Designing an antibody Fv against a phage tail assembly protein

Target, a phage tail assembly protein from Alcaligenaceae: MSDLDEDLFVSPEVIRRPVKLGDGKEREFHFRRYSGAVYSAHLAAAASRNPDVRETAIPHLVAASLCDEDGEPVLSVASACRLKPVVLAAFYTVVRELNEPRSEAAEKKA

Starting Fv, with its heavy chain (HC) and light chain (LC) each numbered sequentially: VH: QVQLVQSGAEVKKPGSSVKVSCKASGGTFTKSAIHWVRQAPGQGLEWIGRIIPKSGTANYNQKFKGRATITADKSTSTAYMELSSLRSEDTAVYYCARVDKSLEGALAYWGQGTLVTVSS VL: QIQLTQSPSSLSASVGDRVTITCSASSSVQFFYWYQQKPGKAPKAWIYYVSFLVSGVPSRFSGSGSGTDYTLTISSLQPEDFATYYCQQGDGLPRTFGGGTKVEIK

Backbone model:
Amino acid sequence: MSDLDEDLFVSPEVIRRPVKLGDGKEREFHFRRYSGAVYSAHLAAAASRNPDVRETAIPHLVAASLCDEDGEPVLSVASACRLKPVVLAAFYTVVRELNEPRSEAAEKKA
Amino acid sequence: QVQLVQSGAEVKKPGSSVKVSCKASGGTFTKSAIHWVRQAPGQGLEWIGRIIPKSGTANYNQKFKGRATITADKSTSTAYMELSSLRSEDTAVYYCARVDKSLEGALAYWGQGTLVTVSS
Amino acid sequence: QIQLTQSPSSLSASVGDRVTITCSASSSVQFFYWYQQKPGKAPKAWIYYVSFLVSGVPSRFSGSGSGTDYTLTISSLQPEDFATYYCQQGDGLPRTFGGGTKVEIK
């Protein structure tokens, strides 16, 4: 681990993004990238035969990524499960954007 | 190495205030939050609050009803926790602790603790 | 907010015993930690994010769990493991700790 390039590991960087909350409101929130450990927890939840566990799959990612200005969590998995669907979807869109690969061309346009 | 050194033990009367200091060294003071945790004799750990030194933003356990004030001085790399209107049940060891972000926010670095005794 | 109920509050065990400590959260969490504390000393971070050992922690320690139910296990208790162990959640504010489990020599 200490011999590998630091670029391979998740950054603690906190990123501010505007989030559109359905009908007309746009608000600033803080996000961080989630680790491989969080991603593994998400996959385990998604694969569970228990529907109460499966419903936490996306909330795991959102709860781990949404943070305060220091990168500490502000939303529990349980609370993320209680978000309005449009709010959960809006947060999840940002979370995917920050954690999934993108084309270099799309990043240059931003 | 990251180190947190706290101010010395204090004996206080009920109704007074105490201000505990926590000097950080061996890292960047503004890199991560500093938390305050107390432990009454023979009891468990109780979270008081935390501060983000970069912005000065603090969050508190509501149990302390605004009696706690947490501040940070970037110029001296020192965090402070002040507890006012002291009661005998505030007798405890007060710890400062620092988050390690590479450990997913675990409180990895702890001060030595400051015993605050409140007695009449 | 999120309460942690740790069990048992104390236990007596012999060197070589398998020890299990449990911690239940009042609502689902994922940032879950364990701390070891010896008398007169500050707590030490021991396990982070449910199951990862802090550097220097012996491999006889393990953590597991998800949702609301979490476990710390010591596979073969050693003399240096006699301490009090605390669970902690990092999902919600205020941060909360379990009541602690004191592991004593039998």

All structures and binding outcomes here are a model's predictions, not laboratory measurements.

1. What happens when HC R50->G, LC F31->W and LC R95->L are made together? Result: Predicted affinity is far lower, and the starting design remains the running best. Originally, HC R50 forms salt bridges with target D68 and E72, LC R95 pairs with target E72 and hydrogen-bonds to the P73 backbone, and LC F31 rests against target A64 and P73. The model cannot place the candidate reliably. Removing positive charge opposite an acidic loop is a plausible cause, but no single mutation can be blamed.

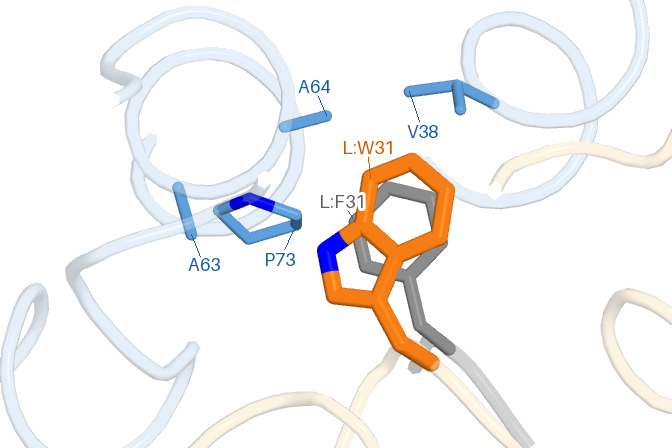
LC F31->W, overlaid on the earlier pose near target V38, A63, A64 and P73, with the old side chain gray, the new one orange and the target blue. Each close-up shows one of several predicted models, with close polar atoms joined by dashes; the text counts only contacts that most of the models share.

2. Does adding a hydroxyl through LC F52->Y in CDR-L2 matter? Result: The candidate outperforms the starting design in silico and becomes the running best. Both rings lie against target A37, on a helix. The hydroxyl has no evident partner, so the contacts do not explain the gain.

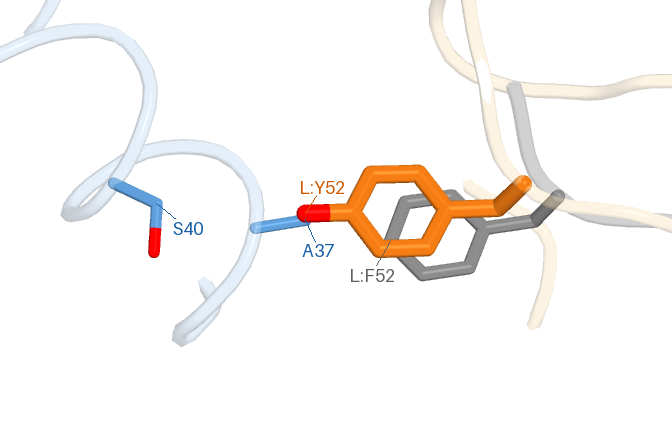
LC F52->Y beside target A37 and S40.

3. How does HC I52->R in CDR-H2 fare? Result: It is expected to reduce affinity sharply and is dropped. Isoleucine fits against target E69 and D70, whereas arginine touches D70 and forms a salt bridge with D68. Meanwhile, target D70 loses its hydrogen bond to the HC A33 backbone, along with its salt bridge and packing with HC K101. A new charge pair apparently does not make up for disturbing the neighbours.

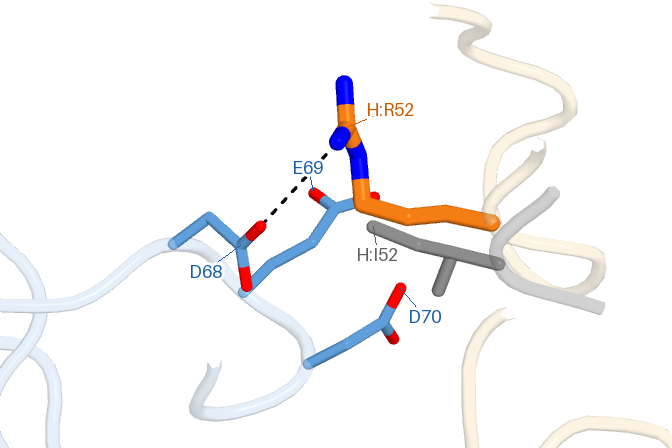
HC I52->R with target D68, E69 and D70.

4. What follows from HC E104->D in CDR-H3? Result: By the model, this candidate is much less likely to bind than the running best. Glutamate hydrogen-bonds to target S35, while aspartate finds no lasting partner, and LC Y49 also loses touch with target A41. The charge is unchanged, so the shorter reach probably matters.

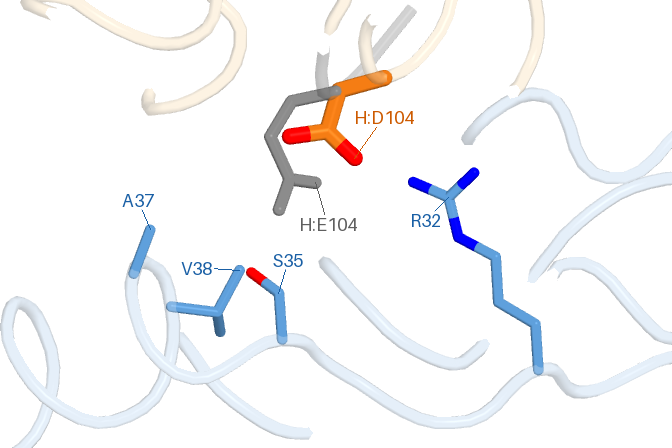
HC E104->D near target R32, S35, A37 and V38.

5. What is the combined effect of HC G105->M, HC L107->F and LC F32->L? Result: Predicted affinity is higher, and all three mutations enter the running best. Where glycine makes no stable contact, methionine extends from CDR-H3 to lie along target G71 and E72. The other two positions have no persistent target contact before or after. HC K101 gives up its interactions with target D70. The added surface at HC 105 may outweigh that loss, although indirect effects of the other mutations cannot be excluded.

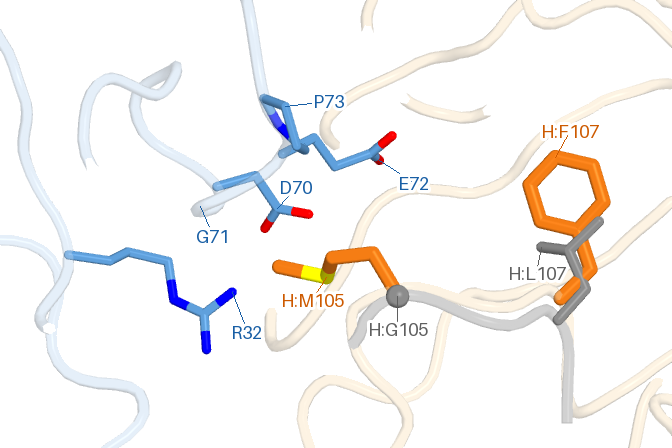
HC G105->M and HC L107->F with target R32 and D70 through P73.

6. How does the model respond to HC R50->Y in CDR-H2? Result: The candidate underperforms badly in silico and is set aside. Arginine's salt bridge with target D68 disappears, and tyrosine makes no sustained contact in its place. The Fv shifts on the target, and both HC H35 and HC M105 lose hold of target E72. This suggests that the arginine helps position the acidic loop.

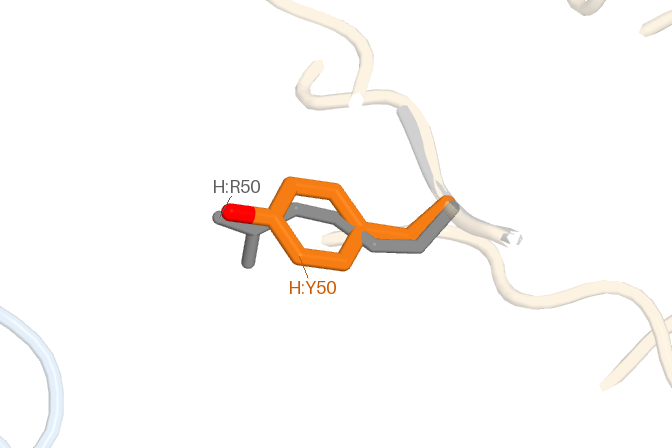
HC R50->Y, with the earlier binder superimposed on the candidate's pose.

7. What does HC A33->Y do in CDR-H1? Result: Predicted affinity falls far below that of the running best. Alanine hydrogen-bonds to target D70 through its backbone, and with tyrosine there is no dependable binding arrangement to inspect. A backbone bond requires a close approach, which a bulky ring may obstruct.

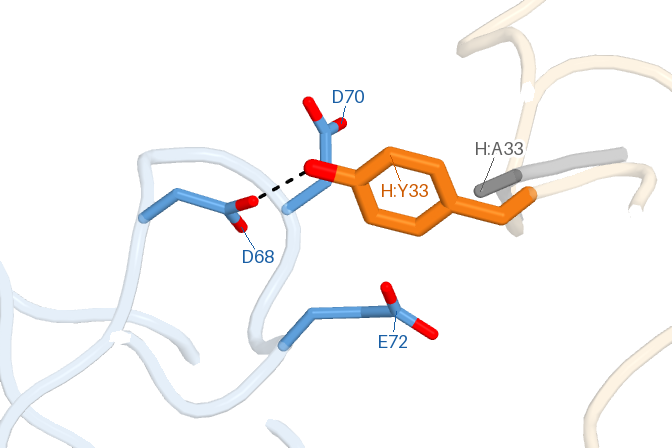
HC A33->Y near target D68, D70 and E72.

8. Does exchanging one positive residue for another, LC R95->K in CDR-L3, change anything? Result: The mutation is expected to enhance affinity and joins the running best. Lysine keeps the salt bridge with target E72. Elsewhere, HC R50 gains a salt bridge with target D70, HC T57 hydrogen-bonds to target E69, and HC K101 recovers its bond to the target D70 backbone, while HC H35 loses its bond to target E72. The slimmer charged group may let the loop settle better against the heavy chain.

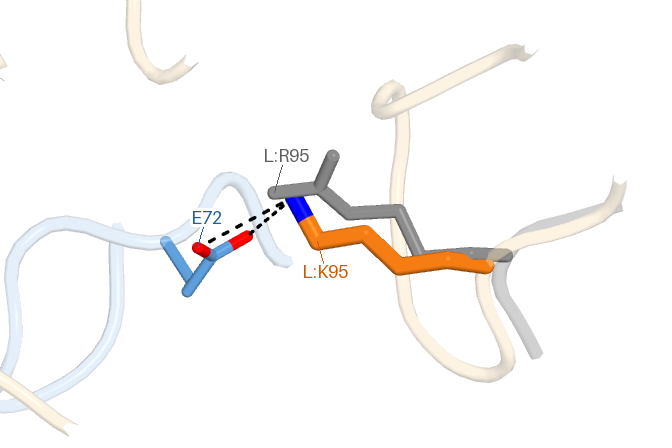
LC R95->K with target E72.

9. How do HC S32->G, HC A33->G and HC M105->Y perform together? Result: The candidate is less likely to bind, by the model, and is not kept. HC 32 still grazes target D70, and HC 33 retains its backbone bond there. Tyrosine covers target R32 as well as G71 and E72. HC H35, R50 and V99 gain contacts with target E72, but the interactions gained in candidate 8 vanish. That exchange, or the flexibility of the added glycines, could account for the decline.

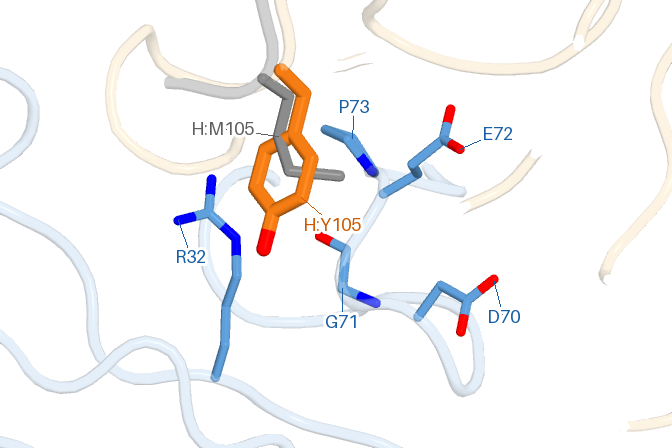
HC M105->Y among target R32 and D70 through P73.

10. What comes of combining HC S32->R, LC S27->I and LC Y49->N? Result: A large drop in predicted affinity leaves the running best unchanged. The arginine turns a marginal contact with target D70 into a salt bridge and a hydrogen bond to its backbone. LC 27 merely brushes target S76 instead of A78. Asparagine, however, loses the tyrosine's fit against target A37, V38 and A41. LC Y52 also parts from target A37, HC E104 from target S35, and HC K101 from the target D70 backbone. Uncovering the nonpolar helix face may cost more than the new bonds return.

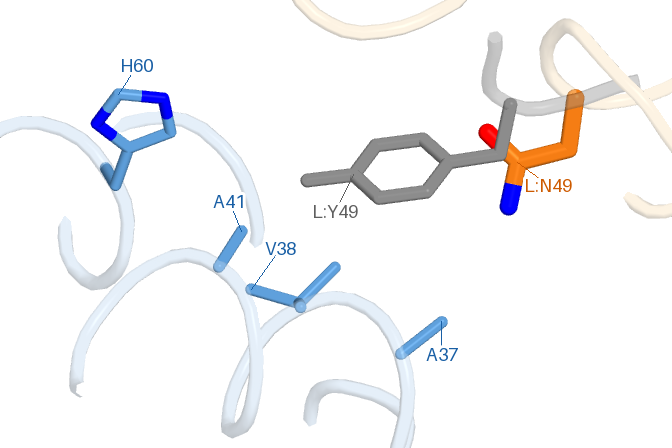
LC Y49->N near target A37, V38, A41 and H60.

11. Where do HC I52->H, LC S28->H and LC K95->F leave the design? Result: It underperforms the running best by a wide margin in silico. HC H52 stays against target E69 and D70 and adds hydrogen bonds to D68 and D70. LC H28 meets target T56, whereas serine only skims target S76 through A78. Phenylalanine cannot retain the lysine's salt bridge with target E72. HC H35 and R50 engage that glutamate, while the links from HC R50 to target D70 and HC T57 to target E69 break. The lost charge is a reasonable suspect, though it is not tested alone.

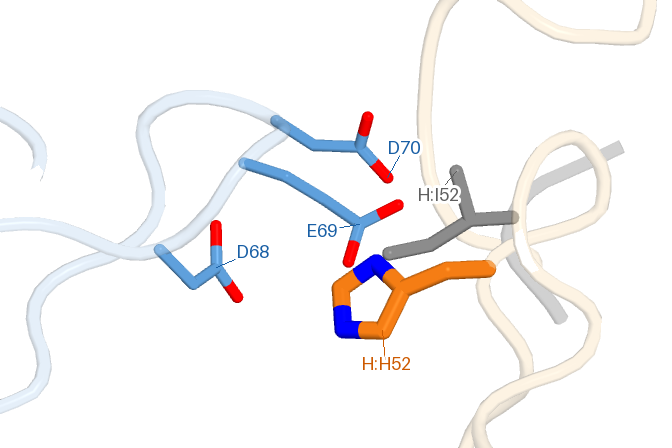
HC I52->H beside target D68, E69 and D70.

12. What is the effect of HC E104->A? Result: Predicted affinity is lower, so glutamate stays. Alanine cannot supply the side-chain hydrogen bond to target S35, which supports a role for that bond. The penalty is milder than with aspartate, perhaps because alanine leaves no unpartnered charge, although the two mutations are made in different backgrounds.

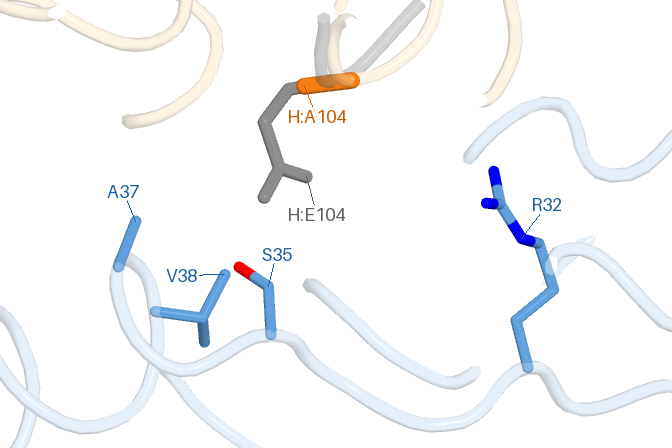
HC E104->A with target R32, S35, A37 and V38.

13. How does a candidate carrying HC R50->F, LC Y49->F and LC Y52->F compare? Result: The model finds it far less likely to bind than the running best. Beforehand, HC R50 pairs with target D68 and D70, and the tyrosines cover the target helix around A37. Afterwards, the placement is too uncertain to assign contacts. The outcome fits the other replacements of HC R50, but the missing hydroxyls may contribute, since LC Y52->F reverses candidate 2.

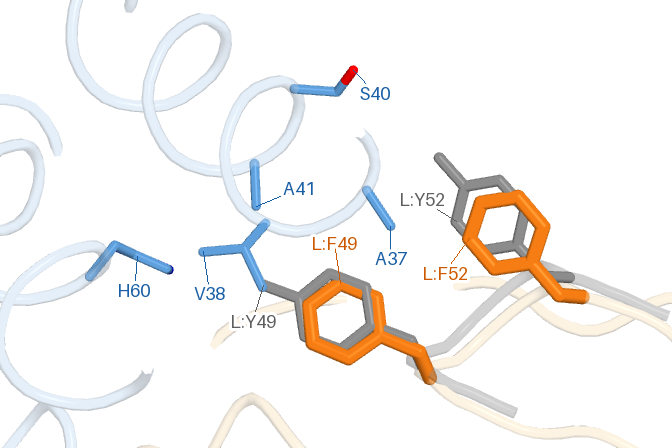
LC Y49->F and LC Y52->F near target A37, V38, S40, A41 and H60.

14. What does LC G92->I bring to CDR-L3? Result: Predicted affinity is about the same, and the running best keeps glycine. Glycine makes only glancing contact with target P73, while isoleucine nestles against target L75 and S76. There appears to be room for a larger side chain, but filling it brings no clear benefit.

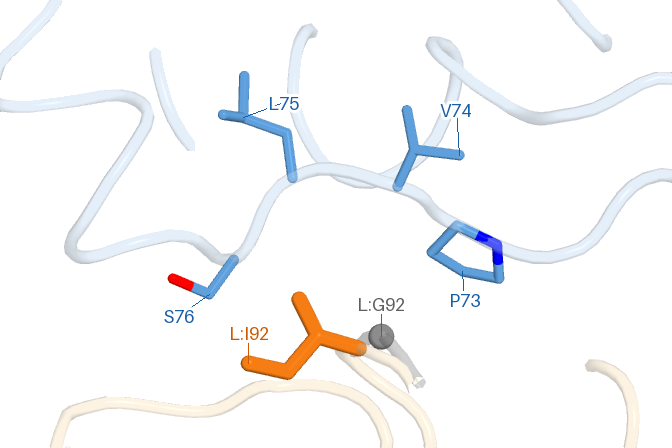
LC G92->I alongside target P73, V74, L75 and S76.

15. How does a flexible side chain fare in HC A33->M? Result: It is expected to reduce affinity greatly, and alanine is retained. Methionine leans on target D70 and E72, but the backbone hydrogen bond to D70 is lost, as is the bond from HC T57 to target E69. New contacts from HC R50 to target E72 and LC S28 to target A78 do not compensate. As with tyrosine, bulk here probably interferes with the loop's close approach.

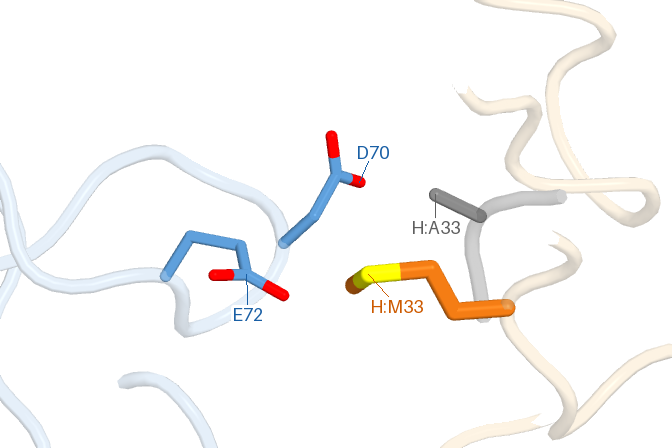
HC A33->M with target D70 and E72.

16. What happens with HC K101->R, LC Y52->R and LC G90->P? Result: The candidate strongly underperforms in silico and is not adopted. In the running best, HC K101 lies against target P12 and bonds to the D70 backbone, LC Y52 covers target A37, and LC G90 sits at the edge of target P73. No trustworthy pose emerges after mutation, so contacts cannot identify the cause. Proline may distort CDR-L3, or either arginine may fit poorly.

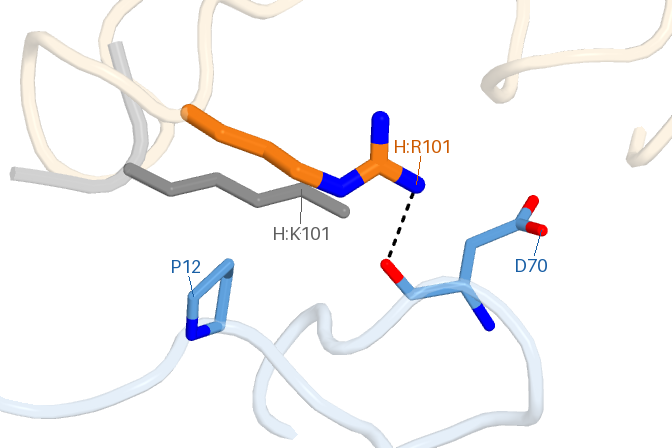
HC K101->R near target P12 and D70.

The best design overall is candidate 8, which carries HC G105->M, HC L107->F, LC F32->L, LC F52->Y and LC R95->K. Its predicted affinity is far higher than that of the starting design, and its interface is modelled with confidence.

Final sequence: VH: QVQLVQSGAEVKKPGSSVKVSCKASGGTFTKSAIHWVRQAPGQGLEWIGRIIPKSGTANYNQKFKGRATITADKSTSTAYMELSSLRSEDTAVYYCARVDKSLEMAFAYWGQGTLVTVSS VL: QIQLTQSPSSLSASVGDRVTITCSASSSVQFLYWYQQKPGKAPKAWIYYVSYLVSGVPSRFSGSGSGTDYTLTISSLQPEDFATYYCQQGDGLPKTFGGGTKVEIK

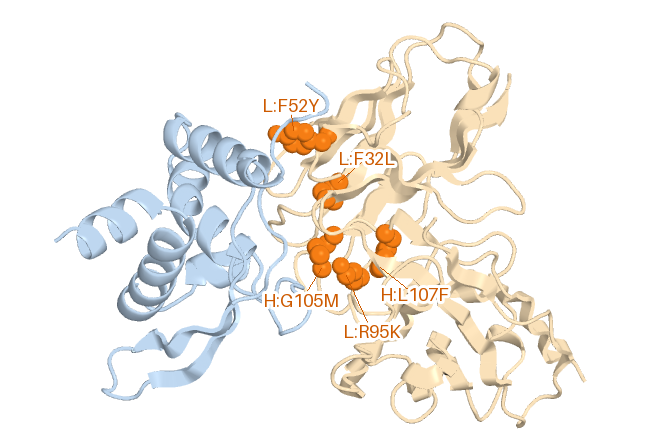
The final complex, with the target pale blue, the binder pale orange and side chains that differ from the start as orange spheres.

The predictions favor a binder that meets the target's acidic loop, D68 through E72, with well-placed positive charges: arginine at HC 50 for target D68 and D70, and lysine at LC 95 for target E72. Around them, small HC A33 offers its backbone to target D70, HC I52 lines the loop, HC S55 and T57 hydrogen-bond to target E69, and HC K101 spans target P12 and D70. HC M105 covers target G71 and E72, though its benefit is seen only alongside HC F107 and LC L32.

Beyond that loop, the predictions favor tyrosines at LC 49 and 52 against the target helix around A37, and the full reach of glutamate at HC 104 for target S35. The best design also keeps LC F31 against target A64 and P73, and polar LC Q30 and D91 bonded to the backbones of target H60 and V77 respectively, although none of these three is tested alone.

The changes to avoid are bulk at HC 33, arginine at HC 52, a shorter side chain at HC 104, and loss of positive charge at HC 50 or, less certainly, LC 95. Extra contacts tend not to raise predicted affinity when they displace the hydrogen bonds that hold the acidic loop, with candidate 5 a notable exception.